# Binder edits at the interface with a nuclear transport factor 2 family protein

The target is a nuclear transport factor 2 family protein from Streptomyces inhibens.

Target sequence: MPTEEIPAAQADLLHRMYEIFNTQDVDDLTRAEFHPDVDWPNVLEGKRIHGVDGVLAYWKRQFAVAHPLVRIEGMAAEQDGRIAVHVRQGLRDANGDHWSDGTIDHVYTFRDGKVAHMEVREGTGPA

Starting minibinder sequence: SRKVTITYEEVKAPKTGDIYYRLRVSIEEGGEESKYLYVSLNKELADEKYRKVIEASEKSDEALEKVLKEMILKF

All structures and effects on binding described here are computed predictions, not measurements.

## The binder's C-terminal loop and strand 3

Computed against the starting design, the first parent, L73→Y is about flat for binding. In the binder's C-terminal loop, L73 rests against target L44 and hydrogen-bonds through its backbone to target Q89. Tyrosine only grazes target V43, Q89 and I104, but new contacts with target D93, A94 and N95 may compensate. The edit is not kept.

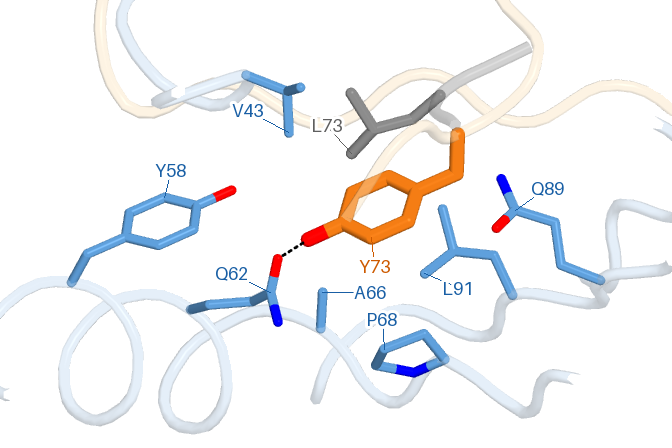
L73→Y near target V43, Q89 and L91, with the old side chain gray, the new one orange and target residues blue. These views use one predicted model apiece and draw its polar contacts as dashes; some don't hold up in repeat predictions, and the text doesn't count them.

The predicted binding outlook for S40→A is positive, and this mutant becomes the parent. The strand 3 serine hydrogen-bonds to the backbone of target L44, whereas alanine only brushes that residue. However, binder N42 gains a backbone hydrogen bond with target L44 and packing against target E45, suggesting that removing the hydroxyl lets the adjoining loop settle.

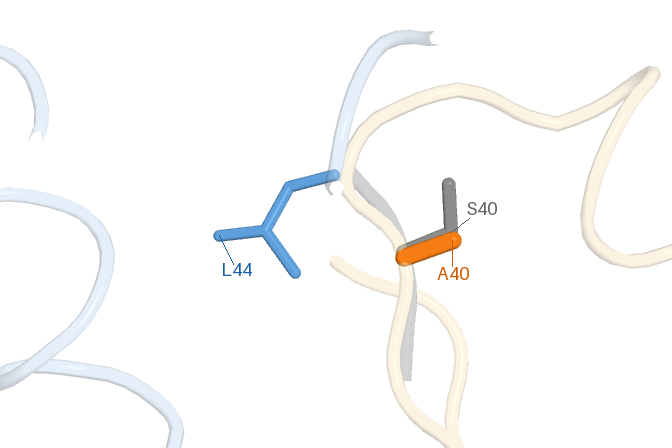
S40→A beside target L44.

Relative to the parent, L37→K/A40→N is predicted to weaken the association greatly. The mutant cannot be placed reliably on the target and is dropped. Binder L37, on strand 3, lies against target L91, D93 and W99. Lysine may bring charge into a partly hydrophobic patch, and asparagine may crowd target L44, but their effects cannot be separated.

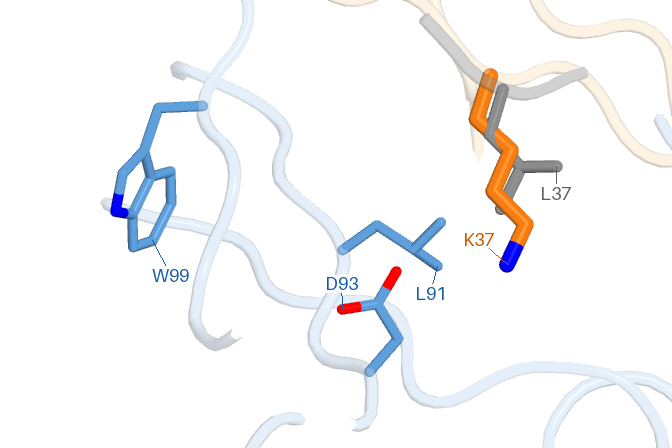
L37→K with target L91, D93 and W99.

## Binder strands 2 and 3 and the loop facing target L44

Computed against the parent, L41→A is strongly negative for binding. In the loop after strand 3, L41 pairs its backbone with target L44 and packs against target L44, E45 and R61. The alanine mutant yields no dependable complex, which suggests that leucine's nonpolar bulk anchors this loop. Leucine stays.

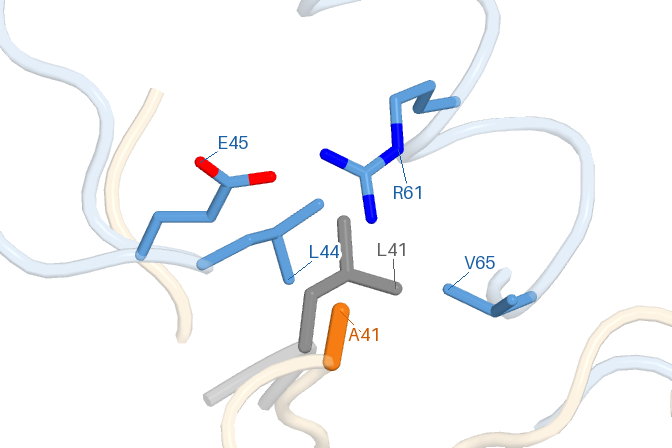
L41→A with target L44, E45, R61 and V65.

For K35→L, the modelled binding outlook is negative. On strand 3, K35 lies against target W99 and makes backbone hydrogen bonds with target S100. Leucine meets target H98 instead and loses the backbone-to-backbone pairing. Lysine's long, unbranched chain may fit better along the tryptophan ring, and it is retained.

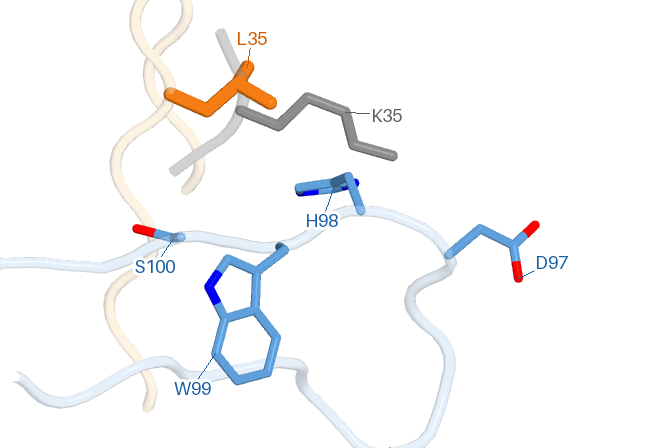
K35→L with target H98, W99 and S100.

Relative to the parent, D18→K is expected to weaken the association. The strand 2 aspartate forms a salt bridge with target R61, while lysine rests on target V65, and binder contacts with target S100 are also lost. Reversing the charge probably turns attraction to the arginine into repulsion. The parent stands.

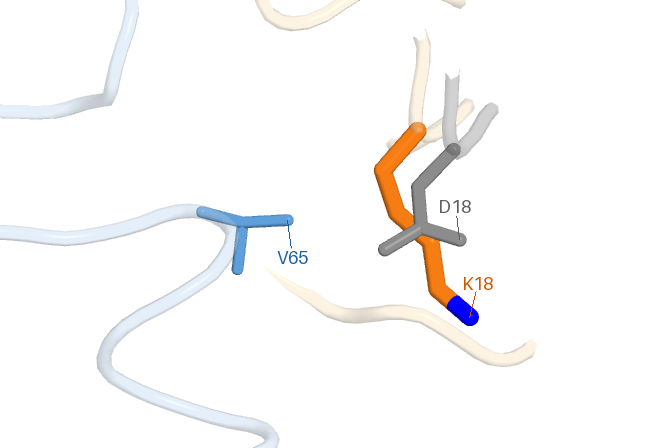
D18→K near target V65, with the old binder laid onto the new pose.

In the computed comparison with the parent, A40→D is strongly negative for binding. Alanine's light touch on target L44 gives way to a complex too uncertain to interpret. A carboxylate would plausibly be costly to strip of water beside a leucine, and the edit is discarded.

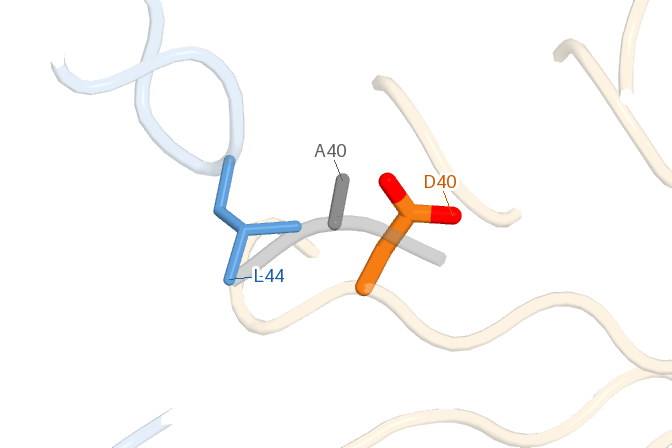
A40→D beside target L44.

The predicted binding outlook for N42→L is negative. Both residues pack against target E45, but leucine loses this loop position's backbone hydrogen bond with target L44. Asparagine readily adopts turn conformations that leucine disfavors, so it may matter by shaping the backbone. It remains in place.

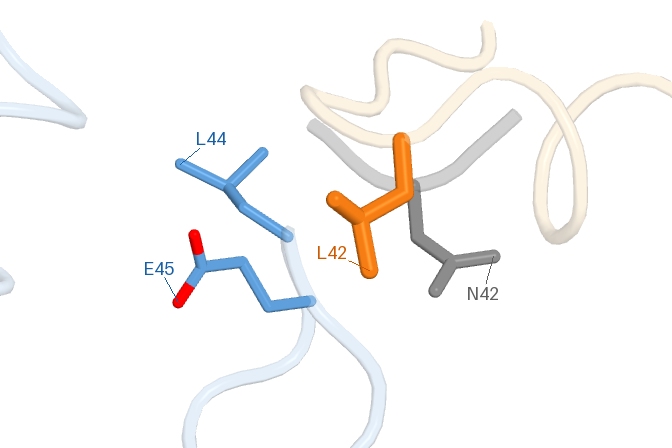
N42→L with target L44 and E45.

Relative to the parent, K35→E weakens the modelled association. Glutamate packs against and hydrogen-bonds to target H98, giving up lysine's contacts with target W99 and S100. As with leucine at this position, engaging the histidine appears a poor exchange for the original backbone pairing. Lysine is kept.

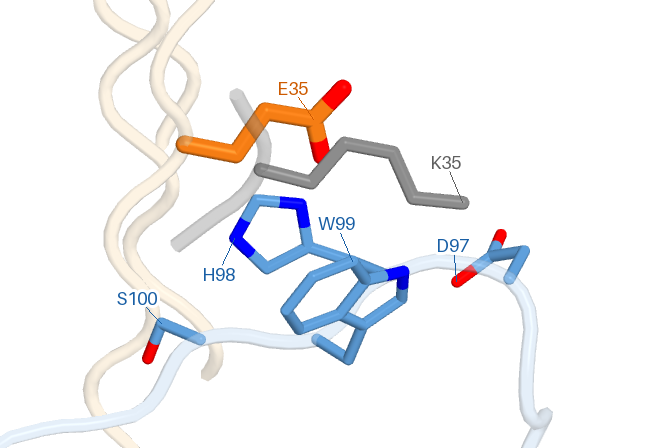
K35→E with target H98, W99 and S100.

Computed against the parent, V25→W/A40→F is strongly negative for binding and is not adopted. On strand 2, V25 grazes target W99, while tryptophan finds no stable partner. Phenylalanine, like alanine, only skims target L44. The binder shifts, losing its salt bridge to target R61 and backbone bonds to target S100. Added bulk at either site could be responsible.

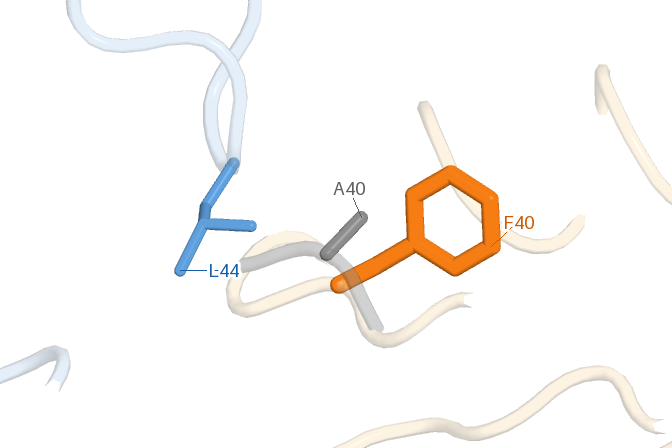
A40→F beside target L44.

For Y20→R/L41→F, the predicted binding outlook is strongly negative. In the parent, Y20 on strand 2 covers target V65, and binder L41 contacts target L44, E45 and R61. The mutant has no credible bound arrangement and is set aside. Arginine might be repelled by target R61, or phenylalanine might fit leucine's space poorly, but neither edit is tested alone.

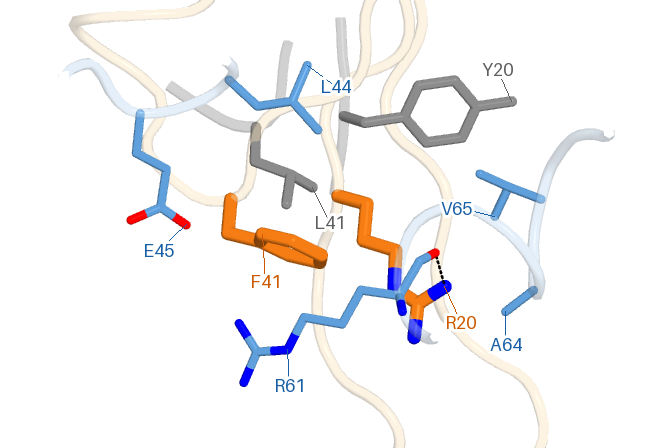
Y20→R/L41→F with target L44, E45, R61 and V65.

## Contacts around target Q89 and W99

Relative to the parent, L37→M/I72→S is predicted to strengthen the association, and both edits are carried forward. Methionine keeps leucine's contacts with target L91, D93 and W99. In the C-terminal loop, serine gives up isoleucine's packing against target Q89, D101 and G102 and just reaches target S100. Elsewhere, binder R24 gains a salt bridge to target D93, and binder F75 meets target V43. A more flexible strand residue and a smaller loop residue may ease the fit, although neither can be credited alone.

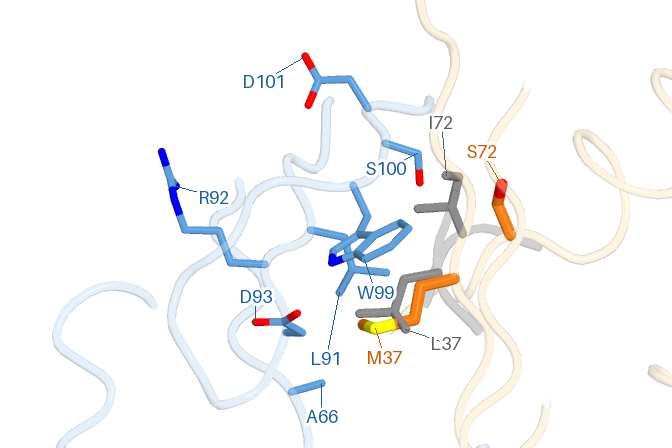
L37→M/I72→S with target L91, D93, W99, S100 and D101.

Computed against this new parent, L73→T is strongly positive for binding and is kept. Threonine preserves the backbone hydrogen bond to target Q89, by now leucine's only contact. Binder Y36 gains backbone pairing with target W99, although binder E70 comes near the like-charged target E122. A smaller, polar residue may suit a site where leucine no longer packs, but the local contacts do not explain so large a gain.

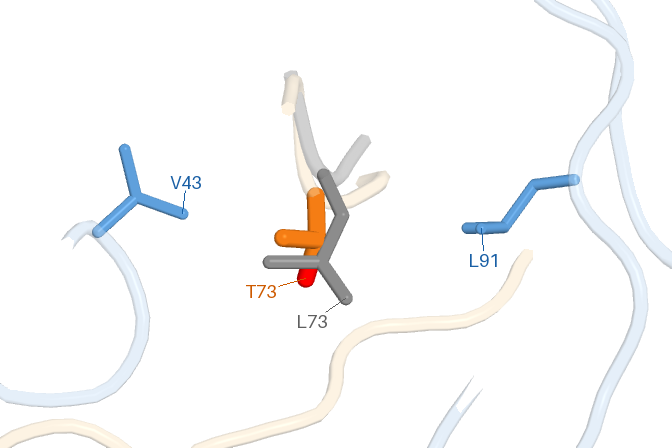
L73→T with target V43 and L91.

The modelled binding outlook for Y36→D/F75→L is negative, so neither edit is retained. Aspartate loses the strand 3 backbone pairing with target W99. At the C-terminus, leucine keeps the backbone bonds to target Q89 and H106 and much of phenylalanine's packing, but no longer reaches target A66 or L91. Either loss could account for the decline.

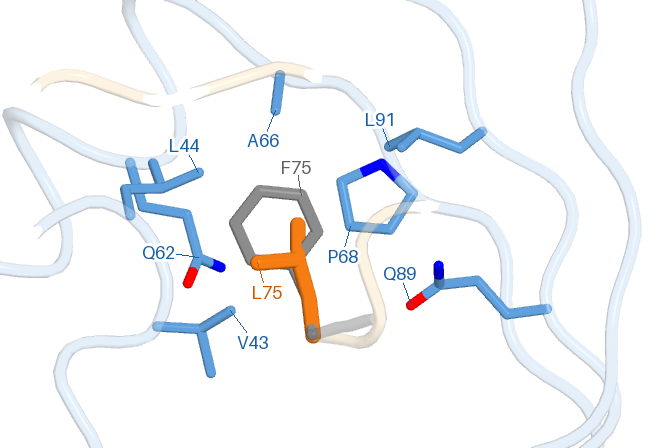
F75→L with target V43, L44, Q62, A66, P68 and L91.

## The binder's sheet face and loop position 72

Relative to the parent, R24→V is expected to weaken the association. From strand 2, arginine forms a salt bridge with target D93 and lies against target W99, whereas valine contacts only target H98. Both charge and reach probably matter here, and arginine stays.

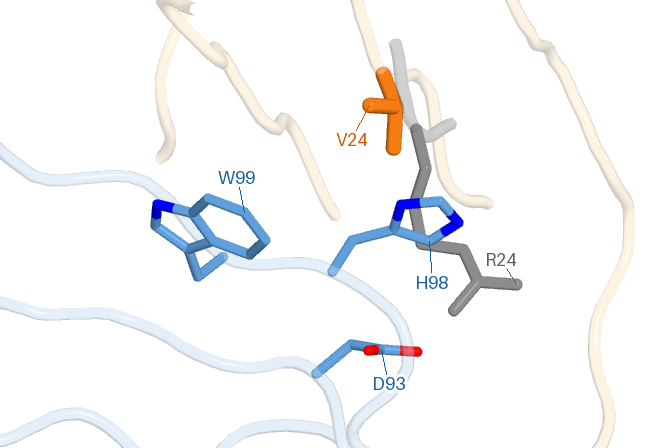
R24→V with target D93, H98 and W99.

Computed against the parent, V39→F is strongly negative for binding. The strand 3 valine sits against target L44, while phenylalanine reaches target V65 and A66 instead. Polar links to target D93, H98 and W99 disappear, suggesting that accommodating the ring disturbs the rest of the sheet's contacts. The edit is dropped.

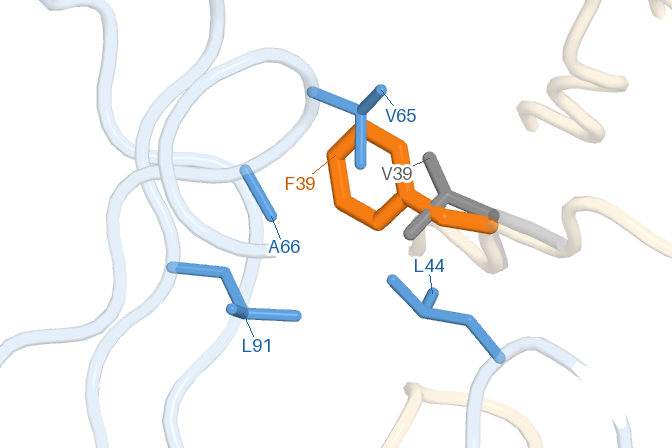
V39→F with target L44, V65, A66 and L91.

For S72→F, the predicted binding outlook is negative. Phenylalanine trades serine's hydrogen bond to target S100 for packing against target Q89, G102 and I104, while binder K35 and Y36 lose their hydrogen bonds to the target backbone. The added packing apparently does not repay these losses, and serine is retained.

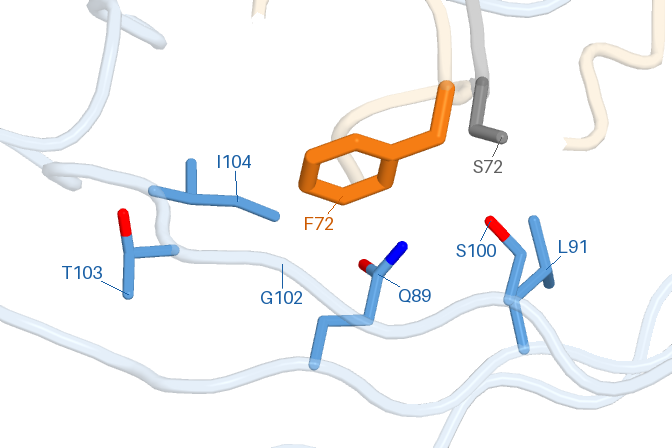
S72→F with target Q89, S100, G102 and I104.

Relative to the parent, A40→W greatly weakens the modelled association and is not kept. Tryptophan packs more fully against target L44 than alanine does, but the binder moves and loses its salt bridges to target R61 and D93. Together with the other residues tried here, this suggests that position 40 has little room.

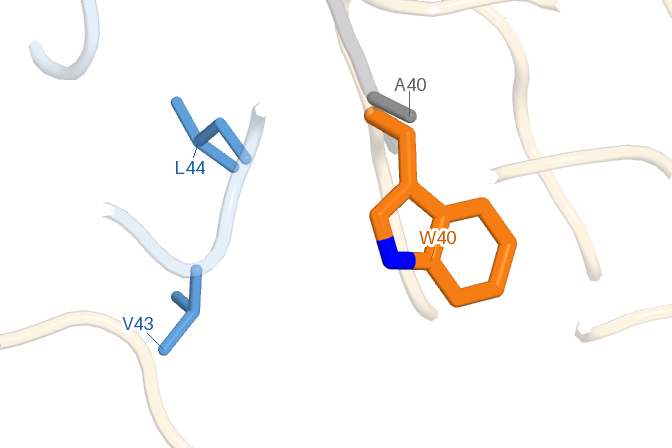
A40→W with target V43 and L44.

## The whole interface

The best design carries L37→M/S40→A/I72→S/L73→T. It is predicted to bind far better than the starting design, and its interface is modelled with confidence.

Final sequence: SRKVTITYEEVKAPKTGDIYYRLRVSIEEGGEESKYMYVALNKELADEKYRKVIEASEKSDEALEKVLKEMSTKF

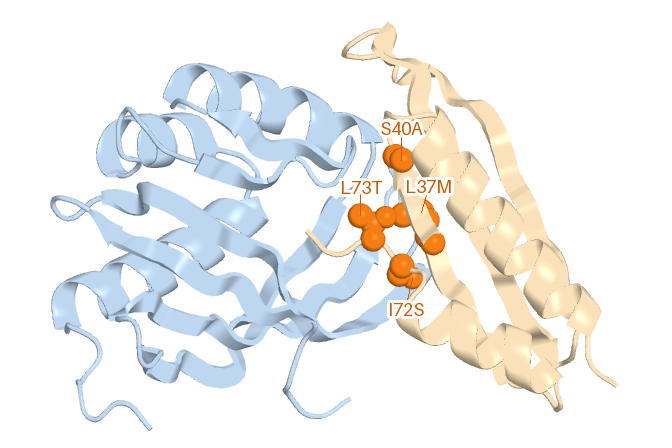
The final complex, with the target pale blue, the binder pale orange and side chains that differ from the start as orange spheres.

The predictions favor a binder that covers the target's nonpolar surface around L44 and L91 with side chains of matching size. On the binder, that means leucine at 41, valine at 39, a flexible hydrophobic residue such as methionine at 37, and probably phenylalanine at 75. Around these, they favor an acid at 18 for target R61, arginine at 24 for target D93, lysine at 35 along target W99 and asparagine at 42, with backbone hydrogen bonds to target L44, Q89 and W99 preserved.

Small residues are preferred at the other binder sites tested: alanine at 40, threonine at 73 and serine at 72. The predictions argue against bulk or negative charge at 40, phenylalanine at 39 or 72, shortening L41, and replacing either salt-bridging residue. Extra local packing tends not to help when it costs hydrogen bonds and salt bridges elsewhere.